# Mutating a minibinder against Palpitomonas bilix profilin

An isoleucine in a loop of Palpitomonas bilix profilin meets the binder in two ways: its backbone pairs with a binder strand, and its side chain lies against two binder tyrosines.

Target sequence: MNSWKKLLVERLIEEDGAKGAVIWGLDGSVCACAGMSGSEAEFMEVDRVLEDPAEAKLRGVFLNGERFTVLSAPSGQCLKAICGDVVLTAAKSRTTIIAAMHTVSSDKLITTSGKGAEELAQELRESDC

Starting minibinder, 87 residues: SGYTVSAYGYLDDDDSPAYVIVVARRDREAGEPPLLIQMKADDDDAAREVIERQLAENGVEDADEVTEAALRKFRKARRAIRAYRAQ

In silico complex, binder last:
Amino acid sequence: MNSWKKLLVERLIEEDGAKGAVIWGLDGSVCACAGMSGSEAEFMEVDRVLEDPAEAKLRGVFLNGERFTVLSAPSGQCLKAICGDVVLTAAKSRTTIIAAMHTVSSDKLITTSGKGAEELAQELRESDC
Amino acid sequence: SGYTVSAYGYLDDDDSPAYVIVVARRDREAGEPPLLIQMKADDDDAAREVIERQLAENGVEDADEVTEAALRKFRKARRAIRAYRAQ
Repeated sequence: MNSWKKLLVERLIEEDGAKGAVIWGLDGSVCACAGMSGSEAEFMEVDRVLEDPAEAKLRGVFLNGERFTVLSAPSGQCLKAICGDVVLTAAKSRTTIIAAMHTVSSDKLITTSGKGAEELAQELRESDC
Repeated sequence: SGYTVSAYGYLDDDDSPAYVIVVARRDREAGEPPLLIQMKADDDDAAREVIERQLAENGVEDADEVTEAALRKFRKARRAIRAYRAQ
């Protein structure tokens, strides 16, 4: 198992409960994925949000034919978006973009969903990755 | 009613509380998007006004019943985000 896949499965799927996750290099190459394909189209949509959050809040982000509404994307380093009860979280390190999808109930905060992706990206940044 | 209603609290870009309310028909076809109401209203009267306007603009049937359901969910979401910020 490659080390990216181990991190993804342990930190994002098993520990954080994501129903799908992907780790991309900044060029859109897939370092690892599970439950998400990490397609070029998905990468370009997520990258677009991080590069221009204001435009993305107006247009939305389209993933596998579904429109997600961007709720927050401070500083272009992370984002939260929603479609129905599915929350997309993405977070950027110096060398990667990490994305995860979670199903949330109406009794929970969107803010606490996807912390695994945010924490992993932060740990990578602290290691100059 | 003929709609499902959910509400979620989140922190906006400036770390201030915000809410998203999701209203969807129970009999909707796969791929039909729900109505999303994003708002920063934090008191019941302001939230009601935003909800009522959005339901009317989008032709939601049973608007009174859906409004009351949305306010119940909003109050739960508001309690959750306030508890999160207090820790």

All structures and outcomes here come from computation, not measurement. Each step makes one mutation in the reference, the best binder so far, and is judged against it.

## Y to V at position 8

Problem: Y8, in the binder's first strand, rests against target I82, V104, S106 and I110. What happens with valine?

Solution: The modelled interaction gets weaker. Valine reaches only target I110, and contacts shift at binder positions 11 to 13. It is probably too small to cover this largely nonpolar patch.

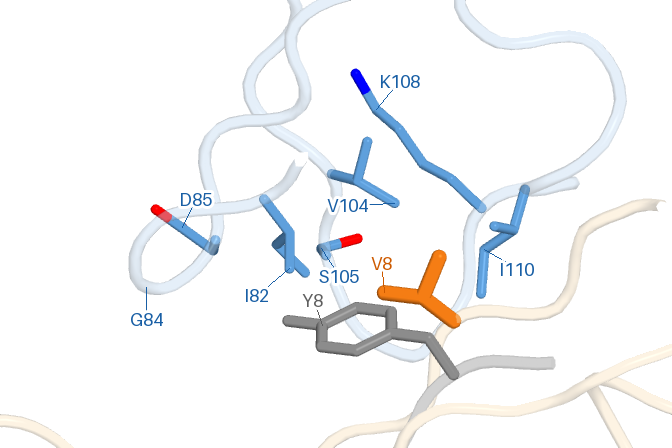
Y to V at position 8, old side chain gray and new orange, with target residues including I82, V104 and I110 in blue. Each close-up shows one of several predicted models, with close polar atoms joined by dashes; some don't hold up in repeat predictions, and the text doesn't count them.

## Q to E at position 38

Problem: Binder Q38, in the third strand, lies against target L71. How does glutamate fare?

Solution: It is predicted to be severely damaging. Glutamate only grazes target T69 and L71, and binder D12 loses its salt bridge to target K57. A charge beside a leucine is likely costly.

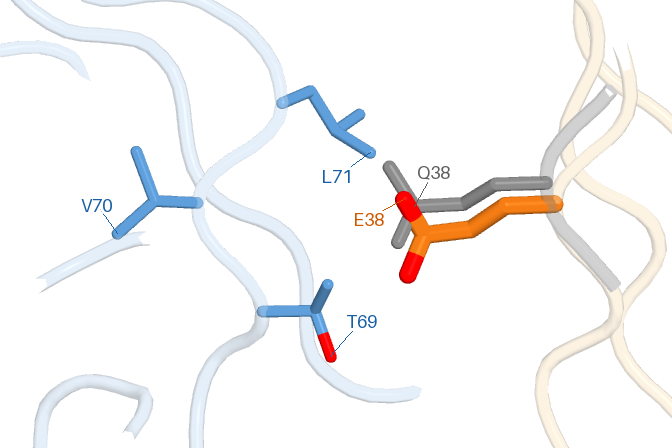
Q to E at position 38, with target T69, V70 and L71.

## V to T at position 22

Problem: V22, in the binder's second strand, just brushes target G84. What does threonine do?

Solution: The modelled interaction gets stronger, and this becomes the reference. Threonine makes no lasting target contact, and binder V20 loses its contact with target L71, so the contacts do not explain the gain.

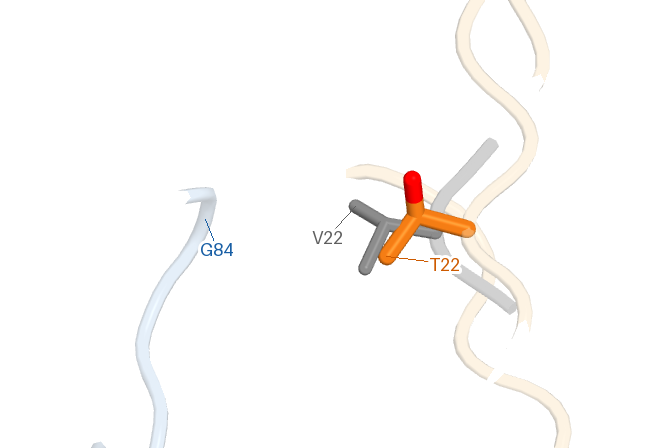
V to T at position 22, with target G84.

## Y to A at position 8

Problem: Binder Y8 still covers target I82, V104, S106 and I110. What if it becomes alanine?

Solution: The mutation is predicted to be damaging. Of those partners only I110 remains. A new backbone hydrogen bond between binder A7 and target S106 apparently cannot make up for the missing ring.

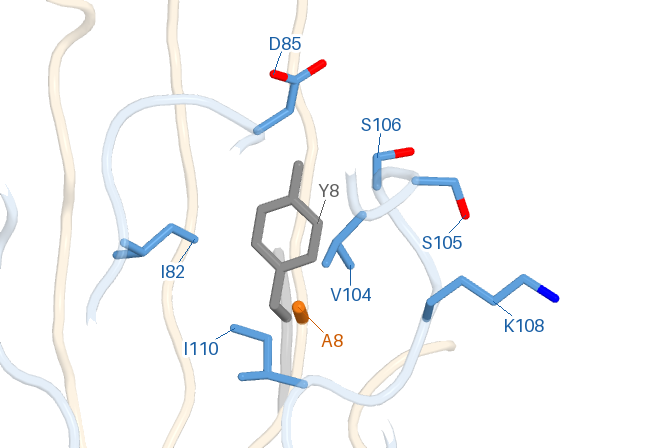
Y to A at position 8, with target I82, V104, S106 and I110.

## K to E at position 73

Problem: K73, in the binder's second helix, now hardly reaches target S106. What follows from reversing its charge?

Solution: Glutamate is predicted to be advantageous and joins T22 in the reference. It forms a salt bridge with target K108, plausibly turning repulsion between two lysines into attraction.

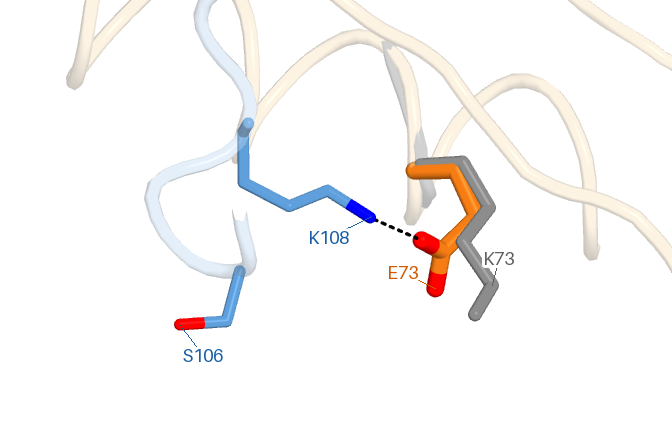
K to E at position 73, with target S106 and K108.

## I to L at position 81

Problem: I81, in the same binder helix, leans on target L109. How does leucine compare?

Solution: The swap is predicted to be tolerated, with no gain, so the reference stays. Leucine also meets target L109, presumably offering a similar nonpolar surface.

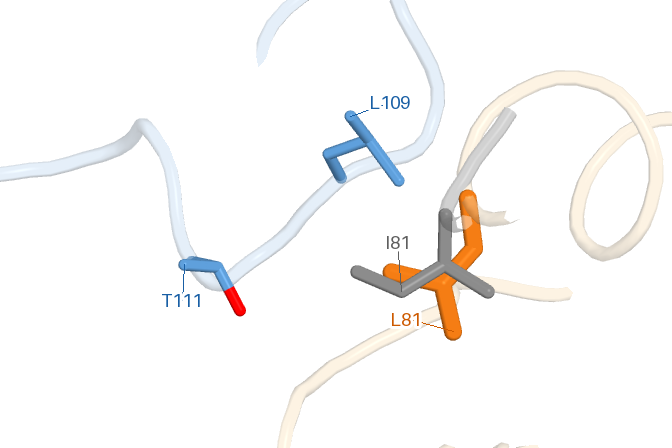
I to L at position 81, with target L109 and T111.

## Y to N at position 10

Problem: Y10, in the binder's first strand, spans target L71 and I110. What comes of asparagine?

Solution: The modelled interaction gets much weaker. Asparagine keeps target I110 and hydrogen-bonds to the backbone of target T111, but it leaves L71, and binder L11 loses its own bond to T111. A small polar group seems a poor bridge between two hydrophobic residues.

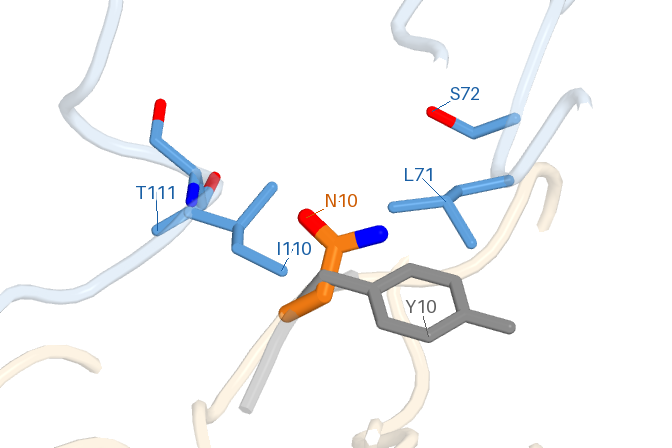
Y to N at position 10, with target L71, I110 and T111.

## G to S at position 9

Problem: Binder G9, in the first strand, forms backbone hydrogen bonds with target K108 and I110. What does serine change?

Solution: The modelled interaction holds steady, and the reference keeps glycine. Both bonds persist, suggesting there is room for a small side chain.

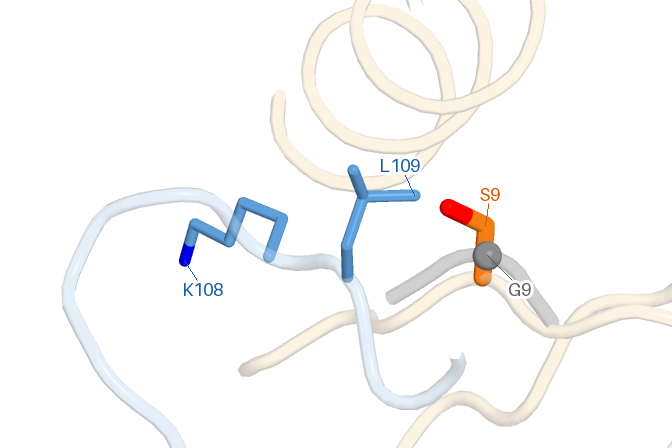
G to S at position 9, with target K108 and L109.

## Y to W at position 10

Problem: Binder Y10 lays its ring against target L71 and I110. How does tryptophan do there?

Solution: It is predicted to be highly damaging. No reliable bound arrangement emerges, so new contacts cannot be read. The double ring may be too bulky.

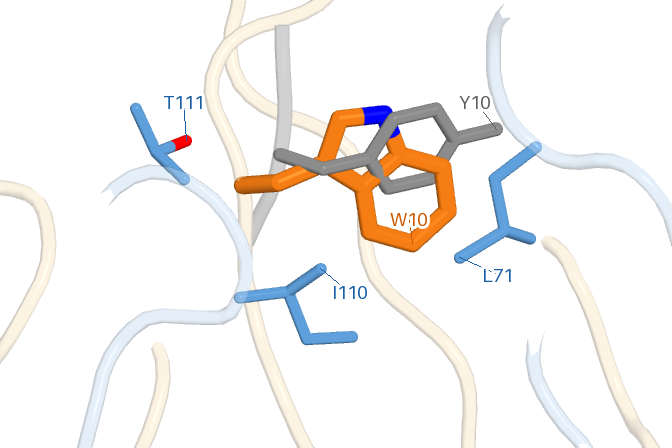
Y to W at position 10, with target L71, I110 and T111.

## D to S at position 13

Problem: D13, in a binder loop, forms a salt bridge with target K57, touches target S72 and P74, and hydrogen-bonds to the backbone of target A73. What is the effect of serine?

Solution: The modelled interaction gets far weaker. On the target, serine retains A73 and P74 but loses K57 and S72. The missing negative charge is the likeliest cause.

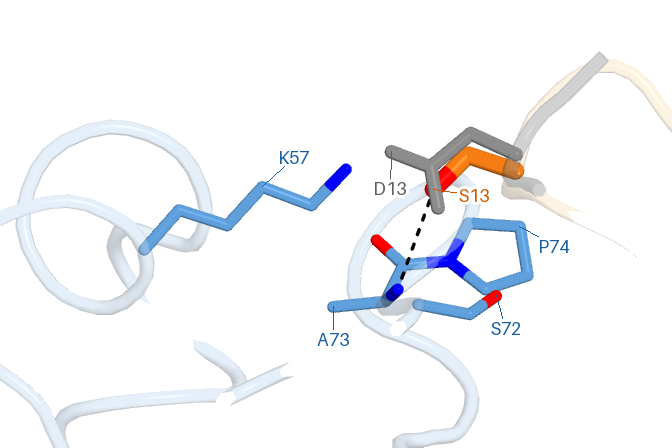
D to S at position 13, with target K57, S72, A73 and P74.

## G to I at position 9

Problem: Binder G9 pairs with the target backbone at K108 and I110. What happens with isoleucine?

Solution: This mutation is predicted to be very damaging. The binder's placement becomes uncertain, leaving no contacts to interpret. A large branched side chain may obstruct strand pairing where serine does not.

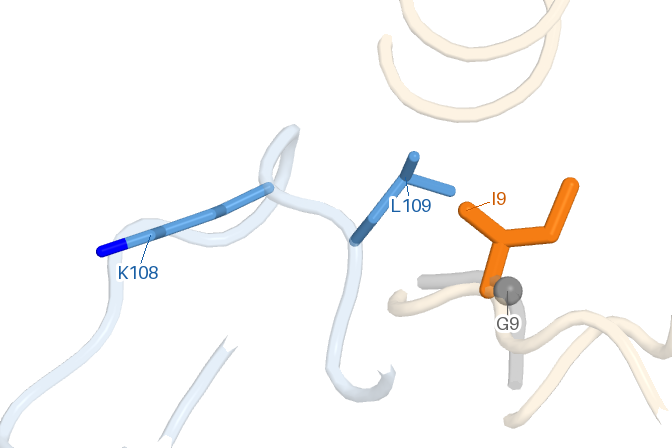
G to I at position 9, with target K108 and L109.

## Y to L at position 84

Problem: Y84, in the binder's second helix, contacts target L109, T111 and T112. How does leucine fare?

Solution: It is predicted to be tolerated but is not adopted. Leucine keeps target L109 and T112, so the ring and its contact with T111 appear dispensable.

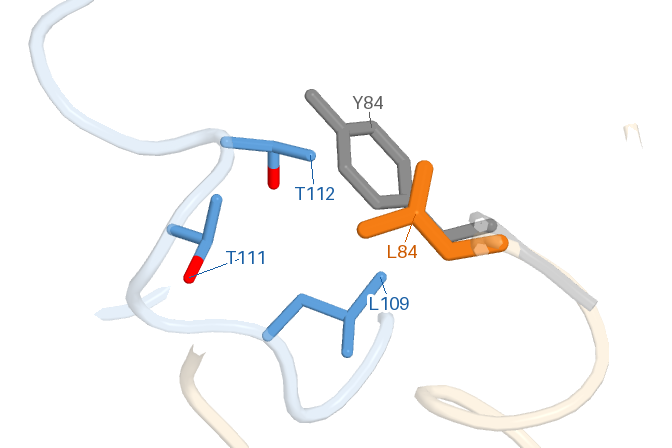
Y to L at position 84, with target L109, T111 and T112.

## I to V at position 81

Problem: Binder I81 sits against target L109. What does valine do?

Solution: The modelled interaction is about the same, and the reference stands. Valine still reaches target L109, which apparently suffices, although binder L11 stops nestling against target T111.

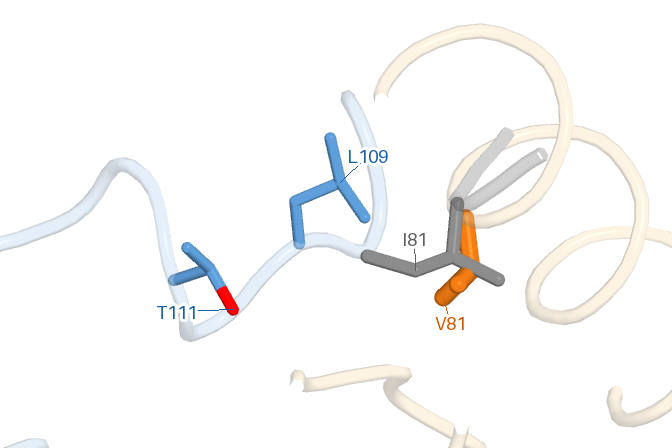
I to V at position 81, with target L109 and T111.

## V to P at position 20

Problem: In the current reference, V20 of the binder's second strand again touches target L71. What if it becomes proline?

Solution: The modelled interaction gets sharply weaker. Proline merely skims target I110, and binder D12 and D13 both lose their salt bridges to target K57. Lacking a backbone NH, proline probably distorts the sheet and the nearby loop.

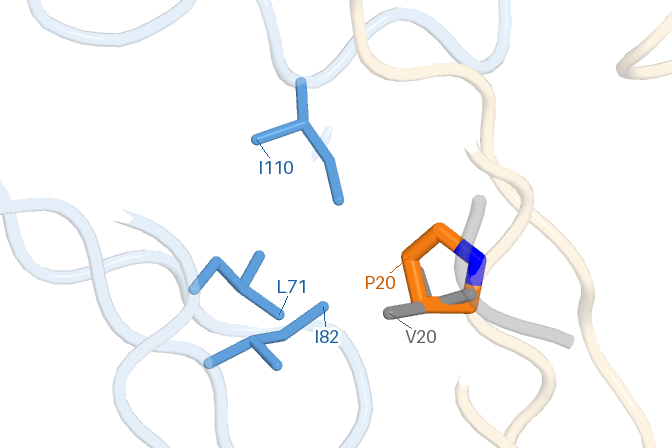
V to P at position 20, with target L71, I82 and I110.

## L to E at position 11

Problem: L11, in the binder's first strand, rests on target T111 and makes a backbone hydrogen bond to it. How does glutamate compare?

Solution: The change is predicted to be tolerated, leaving the reference as it is. Both contacts survive, probably because neither requires leucine in particular.

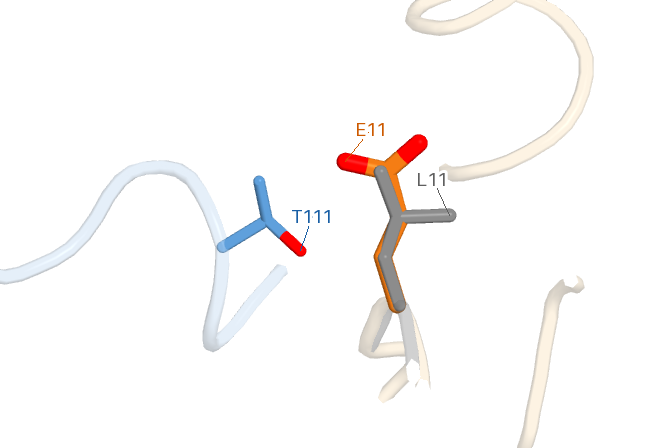
L to E at position 11, with target T111.

## Y to F at position 8

Problem: Binder Y8 now lies against target V104, K108 and I110. What comes of phenylalanine?

Solution: The modelled interaction is essentially unchanged, and tyrosine stays. Phenylalanine keeps the same partners. Together with the valine and alanine results, this suggests that the ring matters more than the hydroxyl.

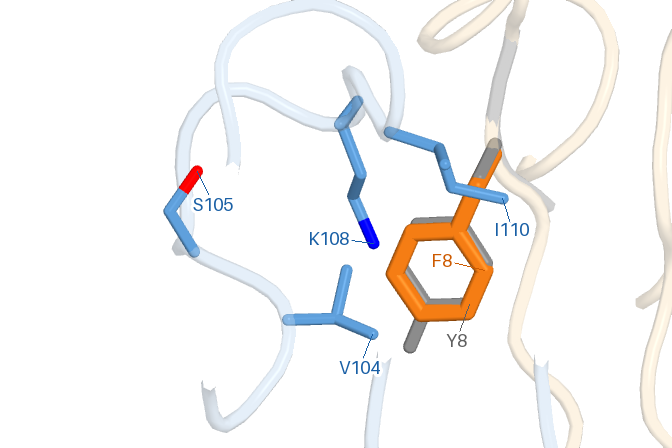
Y to F at position 8, with target V104, K108 and I110.

## D to W at position 13

Problem: Binder D13 pairs its charge with target K57 and sits along target S72, A73 and P74. What is the effect of tryptophan?

Solution: It is predicted to be strongly damaging. Tryptophan hydrogen-bonds to target S72 and touches target P74 and C78, but binder positions 12 and 13 both lose their salt bridges to target K57. As with serine, other contacts seem unable to replace the charge.

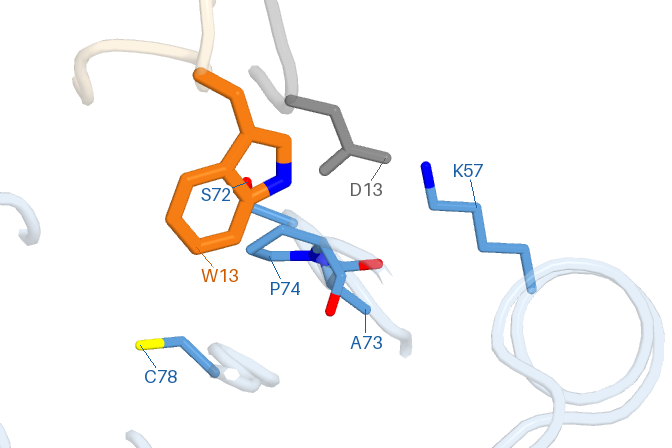
D to W at position 13, with target K57, S72, P74 and C78.

## The final design

The best design carries V to T at position 22 and K to E at position 73. Its modelled interaction is much stronger than the starting design's, and its interface is predicted with confidence.

Final sequence: SGYTVSAYGYLDDDDSPAYVITVARRDREAGEPPLLIQMKADDDDAAREVIERQLAENGVEDADEVTEAALREFRKARRAIRAYRAQ

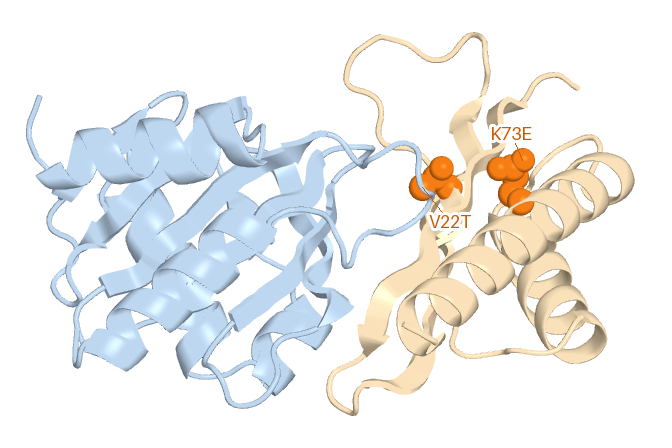
The final complex, target pale blue and binder pale orange, with the mutated side chains T22 and E73 as orange spheres.

## What this target wants

The predictions favor a binder strand paired with the target backbone at K108 and I110. That strand does best with an aromatic ring at position 8, glycine or serine at 9, and tyrosine at 10 spanning target L71 and I110. Acidic binder residues are favored opposite the target's lysines, with D12 and D13 facing K57 and E73 facing K108. Binder V20 and Q38 help cover target L71, and threonine is preferred to valine at position 22 for reasons that remain unclear.

There is more freedom around target L109, where binder position 81 accepts isoleucine, leucine or valine and position 84 accepts tyrosine or leucine. Binder position 11 takes glutamate as readily as leucine.

The predictions argue against small side chains at binder position 8, bulk at 9, asparagine or tryptophan at 10, loss of the charge at 13, proline at 20 and glutamate at 38.